The binder covered a long, mostly helical surface of phasin from Rhizobium, where hydrophobic side chains alternate with small polar ones and a short loop interrupts the helices.

Target sequence: MSKTADKLSQAAETSEFPTFDPSEATDQLLVIAEKRVEQSTEAIAKFQSSAEENQKVLKSTFETAWLVGNELALTTIAALRANTEAHFSYLQALAVQSHCPR

Starting binder, a 93-residue minibinder: SLEDALKSFTLLVIIIVLIPIIRAFIRENPDIADELKKILPDAEEAYDRFEKTGDRDQFIEDLLSILDKLEKVGKPKLKQVAAQFRKNVEALQ

Folding the sequences together gives this model.
Amino acid sequence: MSKTADKLSQAAETSEFPTFDPSEATDQLLVIAEKRVEQSTEAIAKFQSSAEENQKVLKSTFETAWLVGNELALTTIAALRANTEAHFSYLQALAVQSHCPR
Amino acid sequence: SLEDALKSFTLLVIIIVLIPIIRAFIRENPDIADELKKILPDAEEAYDRFEKTGDRDQFIEDLLSILDKLEKVGKPKLKQVAAQFRKNVEALQ
Repeated sequence: MSKTADKLSQAAETSEFPTFDPSEATDQLLVIAEKRVEQSTEAIAKFQSSAEENQKVLKSTFETAWLVGNELALTTIAALRANTEAHFSYLQALAVQSHCPR
Repeated sequence: SLEDALKSFTLLVIIIVLIPIIRAFIRENPDIADELKKILPDAEEAYDRFEKTGDRDQFIEDLLSILDKLEKVGKPKLKQVAAQFRKNVEALQ
């Protein structure tokens, strides 16, 4: 977690654009802004696709376990599923915050 | 990467779910209990190794080996579980 936060702080690269010419700086800002929007959108889409794939695997794992578990195993599996879904939602929320810092 | 972290998390869930399933089969199936008792430590060791090393490729290999052993036990319900969990692990490779 702290390594990921440190890297995201370090990766805020839009500050590289300043040159002395005001019209050139304006053009550079537009390019940087456009690139940042494209990177954020693509990064979010890749994460969402990966999250959906993992979610399908998690669902399949728990559904398979439910079919064959005894009553004690089912209680444990239900608790694990609830905990897993909560952790997964938290990781998704952190990823959105990472791609839209501040 | 966040994608790698999701895969590792999901693989960990698979083994955490698999261990109590193996224990349940040991309880309910005396005819295969001795064989499953030999496999259960492999699953526990794979979990411990992955937790200590973070080596996802090795963990996938460990999981697939364990699932192959479970399929070969010959119990139909266990074979069904092992086959589905194998597909799940392979989807994360």

The binder's helix 1 ran along this surface, while its helix 4 lay against the target from Val57 to Val68. All structures and outcomes here were predicted, not measured in a laboratory. Each variant was built on and compared with the best design so far, called the reference. Changed residues are always the binder's, and the partners they touch are the target's.

## Variant 1: E3P

Glu3, early in helix 1, rested against the target's Ser50. With E3P, predicted binding weakened relative to the reference. No reliable pose emerged; proline may have distorted the start of the helix.

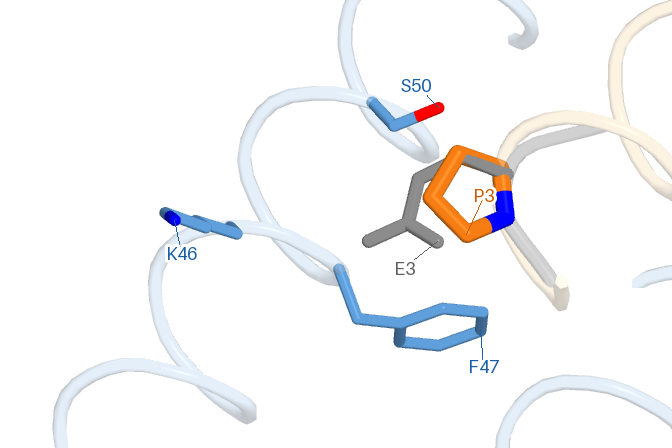
E3P near the target's Lys46, Phe47 and Ser50, with the old side chain gray, the new one orange and target residues blue. In every panel, a dashed line is a polar contact in that particular model; the text follows the consensus of the predictions, so the two can differ.

## Variant 2: K7I and F9W

In helix 1, Lys7 grazed Asn54, and Phe9 lay against Thr84 and His87. I'd call K7I with F9W a predicted loss for binding. The pose became uncertain. Tryptophan may have been too bulky, but neither change was tested alone.

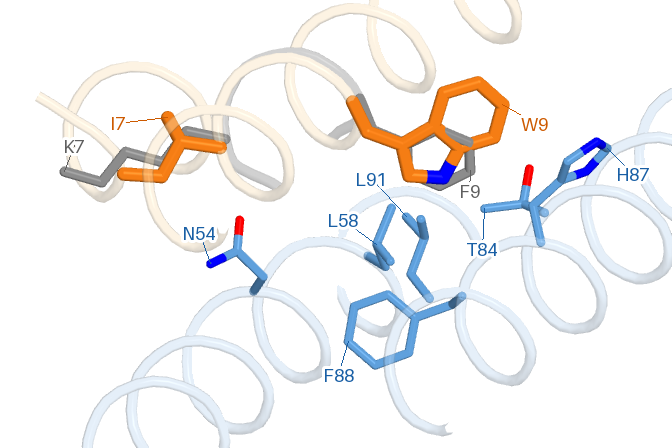
F9W and K7I near the target's Asn54, Thr84, His87 and Phe88.

## Variant 3: L6Y

Leu6 of helix 1 sat among the target's Phe47, Ser50, Ala51 and Phe88. The computed verdict on L6Y was strongly detrimental. The binder found no dependable placement, probably because a large ring with a hydroxyl fitted this mostly nonpolar site poorly.

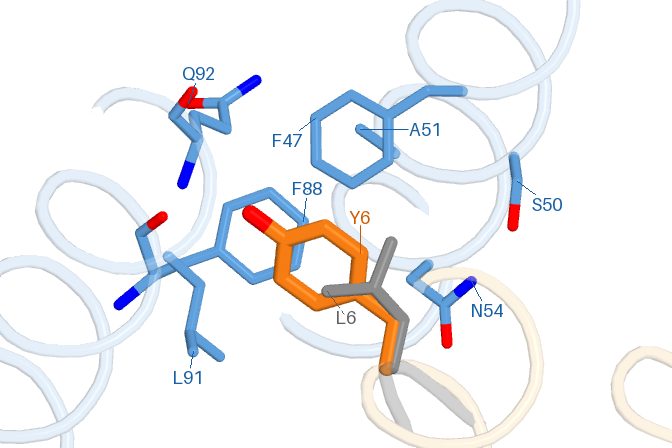
L6Y among the target's Phe47, Ser50, Ala51 and Phe88.

## Variant 4: E3D

E3D shortened Glu3, which touched Ser50, while keeping its charge. The modelled binder was likely looser than the reference. Its pose was unresolved, though aspartate's shorter reach and weaker preference for helices are plausible causes.

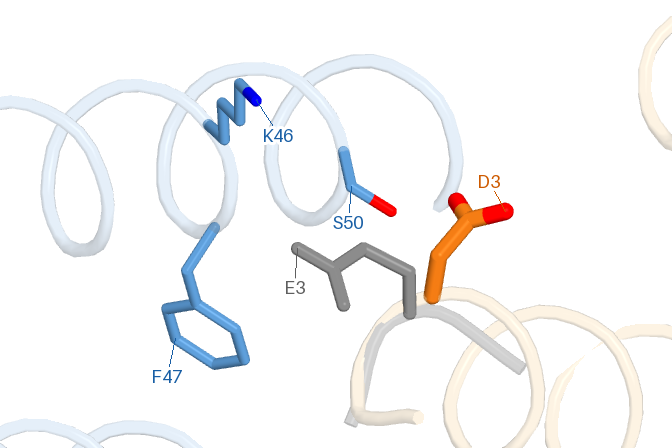
E3D beside the target's Lys46, Phe47 and Ser50.

## Variant 5: F25A

Phe25, late in helix 1, only brushed Val68. One would expect the F25A variant to bind more tightly, and it became the reference. Ala25 had no steady partner, and the binder's Val81 lost its contact with Thr64, so the contacts did not explain the gain.

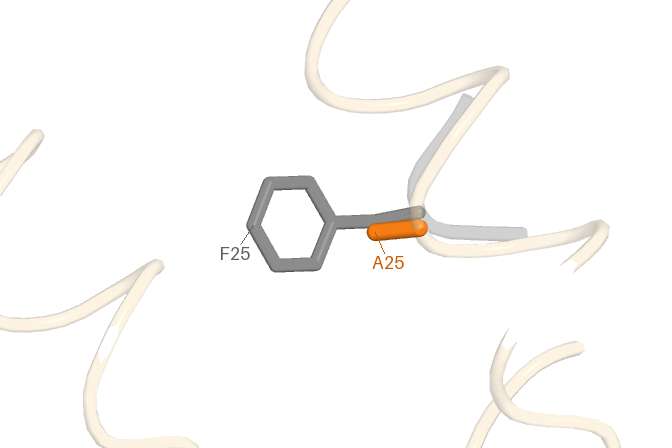
F25A, with no target residue close enough to be drawn.

## Variant 6: L6M

L6M replaced the branched leucine lying against Phe47, Ser50, Ala51 and Phe88 with a flexible chain. Predicted binding worsened sharply. Met6 kept those partners, but farther along the helix the binder's Val13 left Thr84 and its Pro20 left Thr76. Leucine's shape may have helped seat the whole helix.

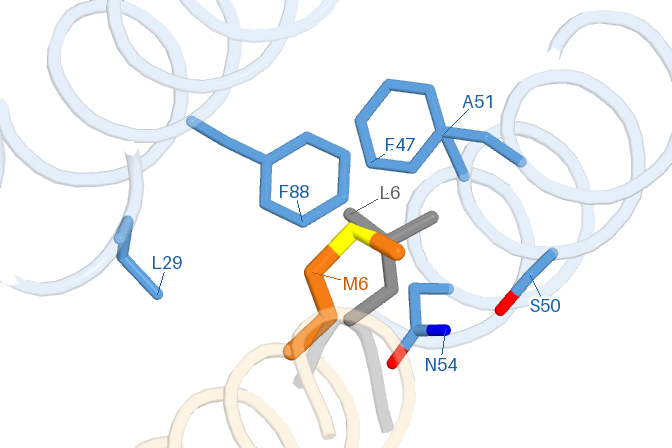
L6M among the target's Phe47, Ser50, Ala51 and Phe88.

## Variant 7: A24Q

Ala24 of helix 1 barely reached Ala73 and the loop residue Asn70. With A24Q, predicted binding improved greatly, and the change was carried forward. Gln24 hydrogen-bonded to the backbone of Val68 and Asn70 and nestled against Gly69, Asn70 and Ala73. Where a helix breaks into a loop, backbone groups are often left unpaired, and glutamine apparently had the length to reach them.

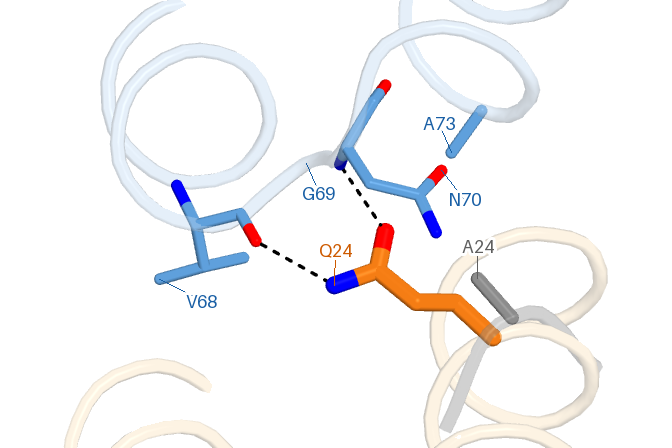
A24Q beside the target's Val68, Gly69, Asn70 and Ala73.

## Variant 8: E61R and A83K

Neither Glu61 in helix 3 nor Ala83 in helix 4 had steady contact with the target. I'd call E61R with A83K about neutral for predicted binding, and the reference stayed. The new side chains also made no lasting contact, which probably explains why their charge mattered little.

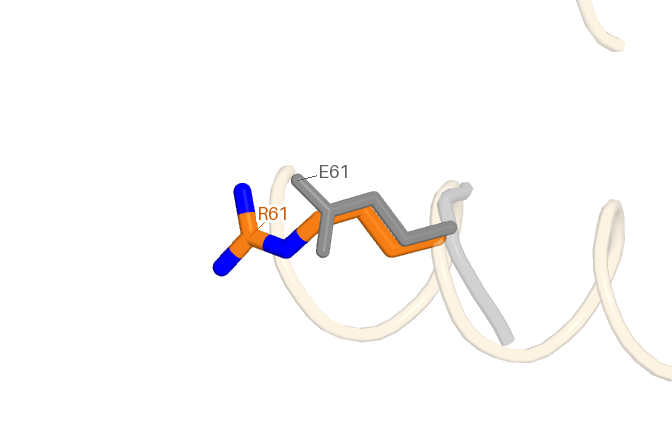
E61R, with no target residue near enough to show.

## Variant 9: L2M

Leu2, at the start of helix 1, leaned on the target's Phe47 and Ala95. The computed verdict on L2M was heavily unfavorable. No trustworthy pose remained, suggesting that hydrophobicity alone could not replace leucine's branched shape.

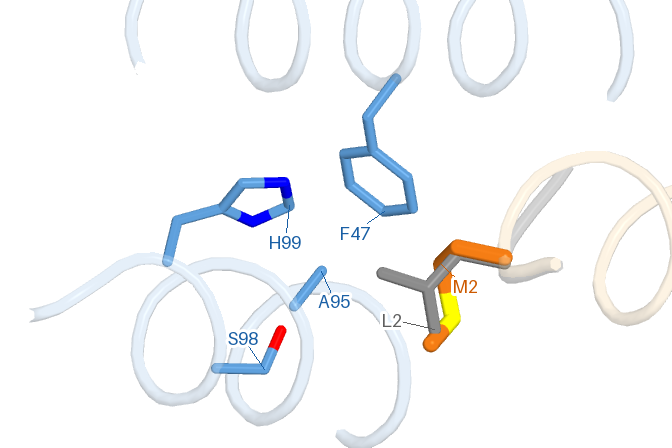
L2M near the target's Phe47, Ala95 and Ser98.

## Variant 10: P20I

Pro20, within helix 1, lay against Thr76. The P20I model was likely much looser than the reference. Ile20 met Ala73 and Ile77 instead, while the binder's Val13 lost Thr84 and its Ile16 lost Leu80. Proline often bends a helix, and its shape may have helped this one follow the target.

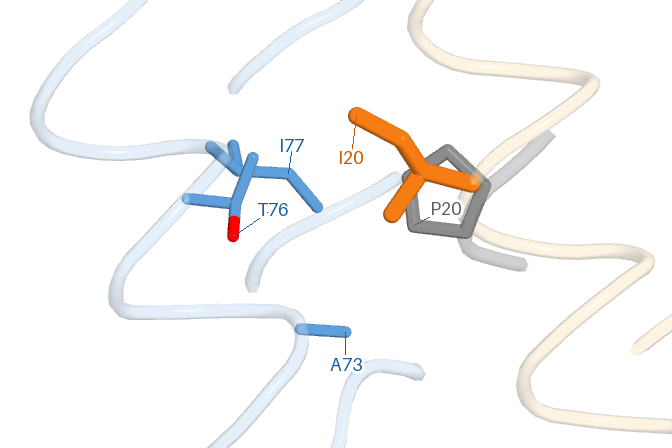
P20I near the target's Ala73, Thr76 and Ile77.

## Variant 11: E3I and P20I

Here E3I accompanied P20I, replacing the residues that touched Ser50 and Thr76, respectively. One would expect this variant to bind more weakly than the reference. Ile3 contacted Lys46, Phe47 and Ser50, and Ile20 contacted Thr76 and Ile77. The binder's Glu28 gained Asn70, but its Gln24 lost Ala73. The drop was smaller than with P20I alone, so the extra packing of Ile3 may have partly compensated.

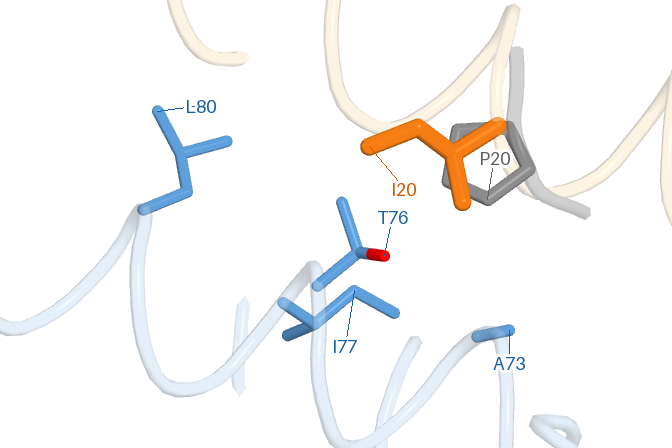
P20I near the target's Ala73, Thr76, Ile77 and Leu80.

## Variant 12: L6M and K79T

L6M was paired with K79T in helix 4. Leu6 by now touched Leu91 as well as Phe47, Ser50, Ala51 and Phe88; Lys79 had no steady partner. Modelled binding worsened greatly. Met6 missed Leu91, Thr79 made no lasting contact, the pose shifted, and the binder's Gln24 lost Ala73. Given its earlier showing alone, methionine was the likelier cause.

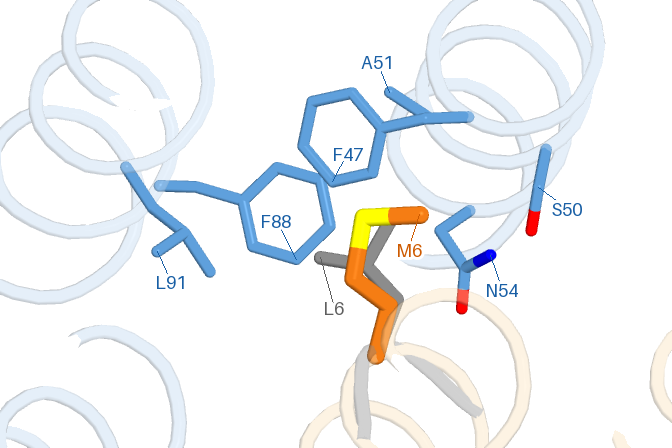
L6M among the target's Phe47, Ala51, Phe88 and Leu91.

## Variant 13: F9H and I15L

In helix 1, Phe9 lay against Thr84, His87, Phe88 and Leu91, while Ile15 had no steady partner. With F9H and I15L, predicted binding improved, and both entered the reference. His9 kept Thr84 and His87 and hydrogen-bonded to the latter; Leu15 stayed out of contact. The binder's Leu2 also gained Leu94, and its Pro20 gained Ala73. A ring able to hydrogen-bond plausibly suited this partly polar patch, though neither change was isolated.

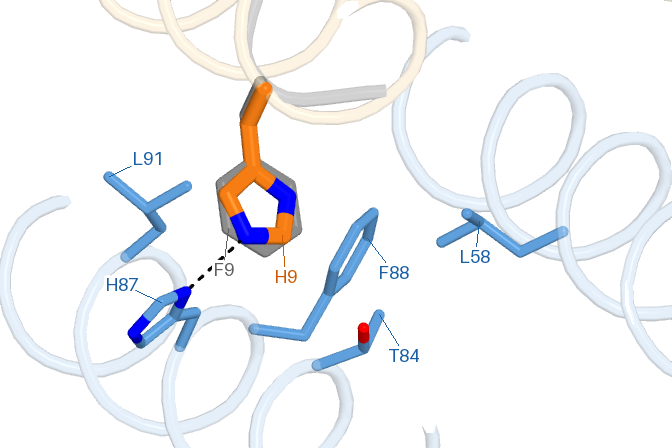
F9H near the target's Thr84, His87, Phe88 and Leu91.

## Variant 14: N88Y

The binder's Asn88, in helix 4, touched Val57 and hydrogen-bonded to Ser60 and Thr61. I'd call N88Y a large predicted loss. The pose could not be placed with confidence. Tyrosine probably could not reproduce the bonds that a compact amide made to those hydroxyl-bearing residues.

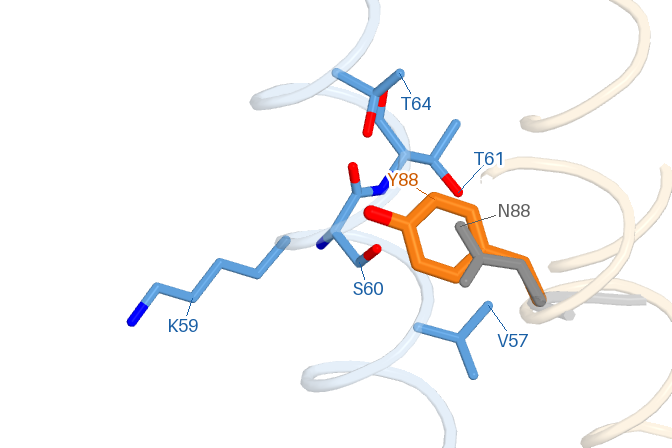
N88Y near the target's Val57, Ser60 and Thr61.

## Variant 15: T10V and I16D

In helix 1, Thr10 hydrogen-bonded to Asn54 and touched Val57 and Leu58, while Ile16 rested on Leu80. The computed verdict on T10V with I16D was detrimental. Val10 kept the neighbors without the hydrogen bond, and Asp16 put a charge against Leu80; either could have hurt. The pose shifted: the binder's Pro20 gained Ile77, but its Leu6 lost Ser50, and its His9 lost Thr84 and the bond to His87.

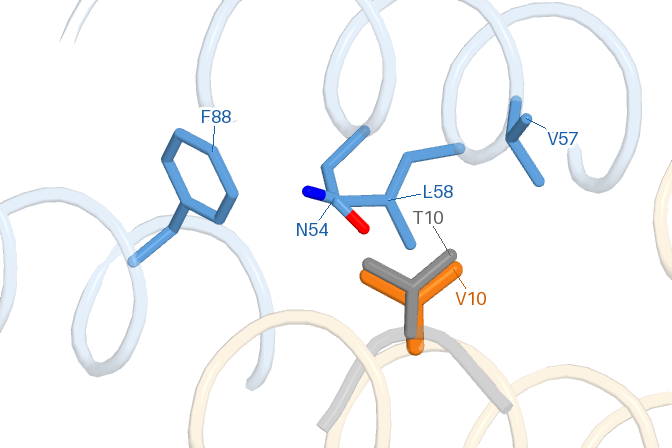
T10V near the target's Asn54, Val57 and Leu58.

## Variant 16: Q80F

Gln80 of helix 4 skimmed Thr64, Leu67 and Val68. The modelled Q80F binder was likely looser than the reference. Phe80 pressed against those same residues, but the binder's Gln84 lost its hydrogen bond to Ser60. The added packing may have come at the expense of that neighboring bond.

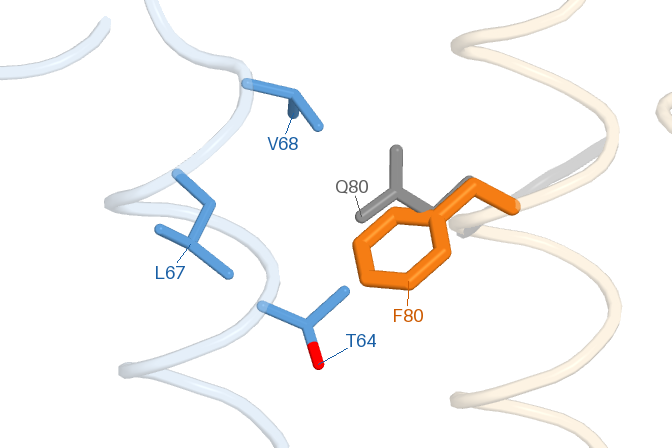
Q80F beside the target's Thr64, Leu67 and Val68.

## Variant 17: H9T and N88L

His9 touched Thr84 and bonded to His87, while the binder's Asn88 touched Val57 and bonded to Ser60 and Thr61. One would expect the variant with H9T and N88L to bind far more weakly. No reliable pose was found. Leucine's side chain cannot hydrogen-bond and threonine may have been too short, but their effects could not be separated.

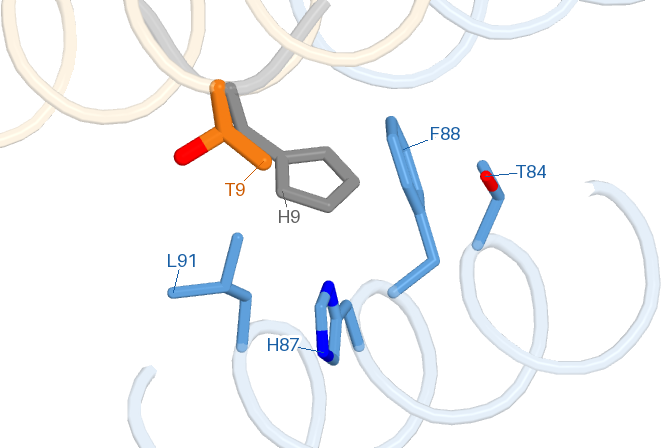
H9T near the target's Thr84, His87, Phe88 and Leu91.

## Variant 18: E3D and Q80N

E3D and Q80N shortened Glu3, now against Lys46 and Ser50, and Gln80, which grazed Thr64, Leu67 and Val68. Predicted binding worsened markedly. Asp3 hydrogen-bonded to Ser50, Asn80 had no steady partner, and the pose shifted. The binder's Ile14 gained Thr61, but its Leu2 lost Leu94 and Ala95, and its Leu6 lost Leu91. The new bond apparently did not repay that lost hydrophobic packing.

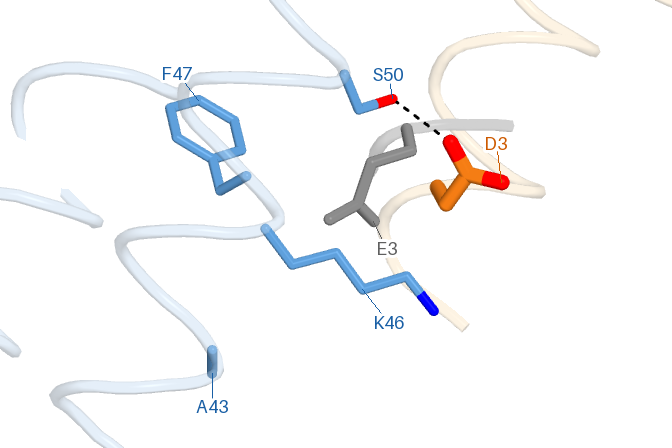
E3D near the target's Lys46, Phe47 and Ser50.

## Variant 19: I14Q

Ile14 of helix 1 lightly touched Val57 and Thr61. With I14Q, predicted binding weakened. Gln14 lay against Thr61 and hydrogen-bonded to it, and the binder's Thr10 gained packing against Asn54, while its Pro20 lost Ala73. These contacts did not clearly explain the decline.

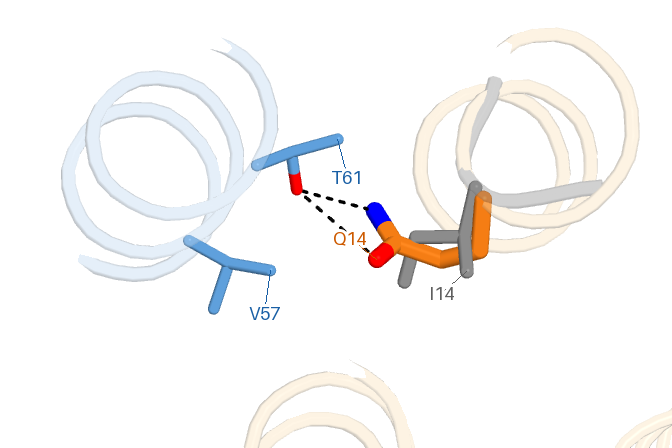
I14Q beside the target's Val57 and Thr61.

## What the predictions favored

The best design was variant 13, carrying F9H, I15L, A24Q and F25A. It had a confidently modelled interface and was predicted to bind far better than the start.

Final binder: SLEDALKSHTLLVILIVLIPIIRQAIRENPDIADELKKILPDAEEAYDRFEKTGDRDQFIEDLLSILDKLEKVGKPKLKQVAAQFRKNVEALQ

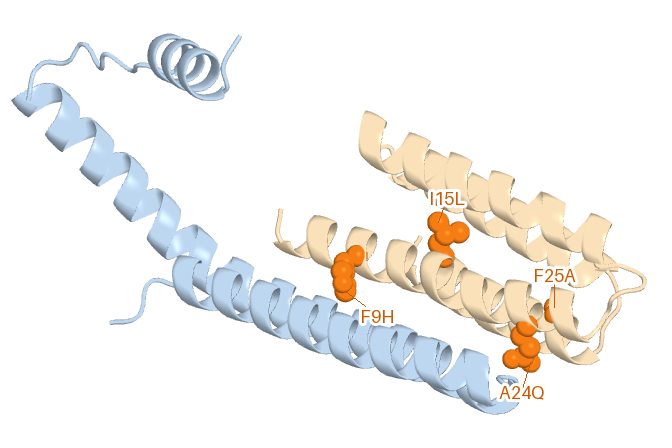
The final complex, with the target pale blue, the binder pale orange and side chains that differ from the start as orange spheres.

The predictions favored leucines at binder positions 2 and 6, against the hydrophobic patch around the target's Phe47 and Phe88. They also favored keeping the binder's Glu3 and Pro20. Between those, the binder's Val13, Ile16 and Val17 covered the target's Leu58, Phe62 and Leu80, although none was tested alone.

Polar side chains were favored at particular sites: above all the binder's Gln24, reaching the target's backbone at Val68 and Asn70, and its Asn88, bonding to Ser60 and Thr61. Less directly, the results supported the binder's His9 against His87, Thr10 against Asn54 and Gln84 against Ser60. Alanine was preferred to phenylalanine at binder position 25.

The predictions argued against methionine in place of either anchoring leucine, large rings at binder positions 6, 80 and 88, and proline or aspartate at position 3. A new contact or hydrogen bond was not enough by itself, and often came with losses elsewhere along the helices.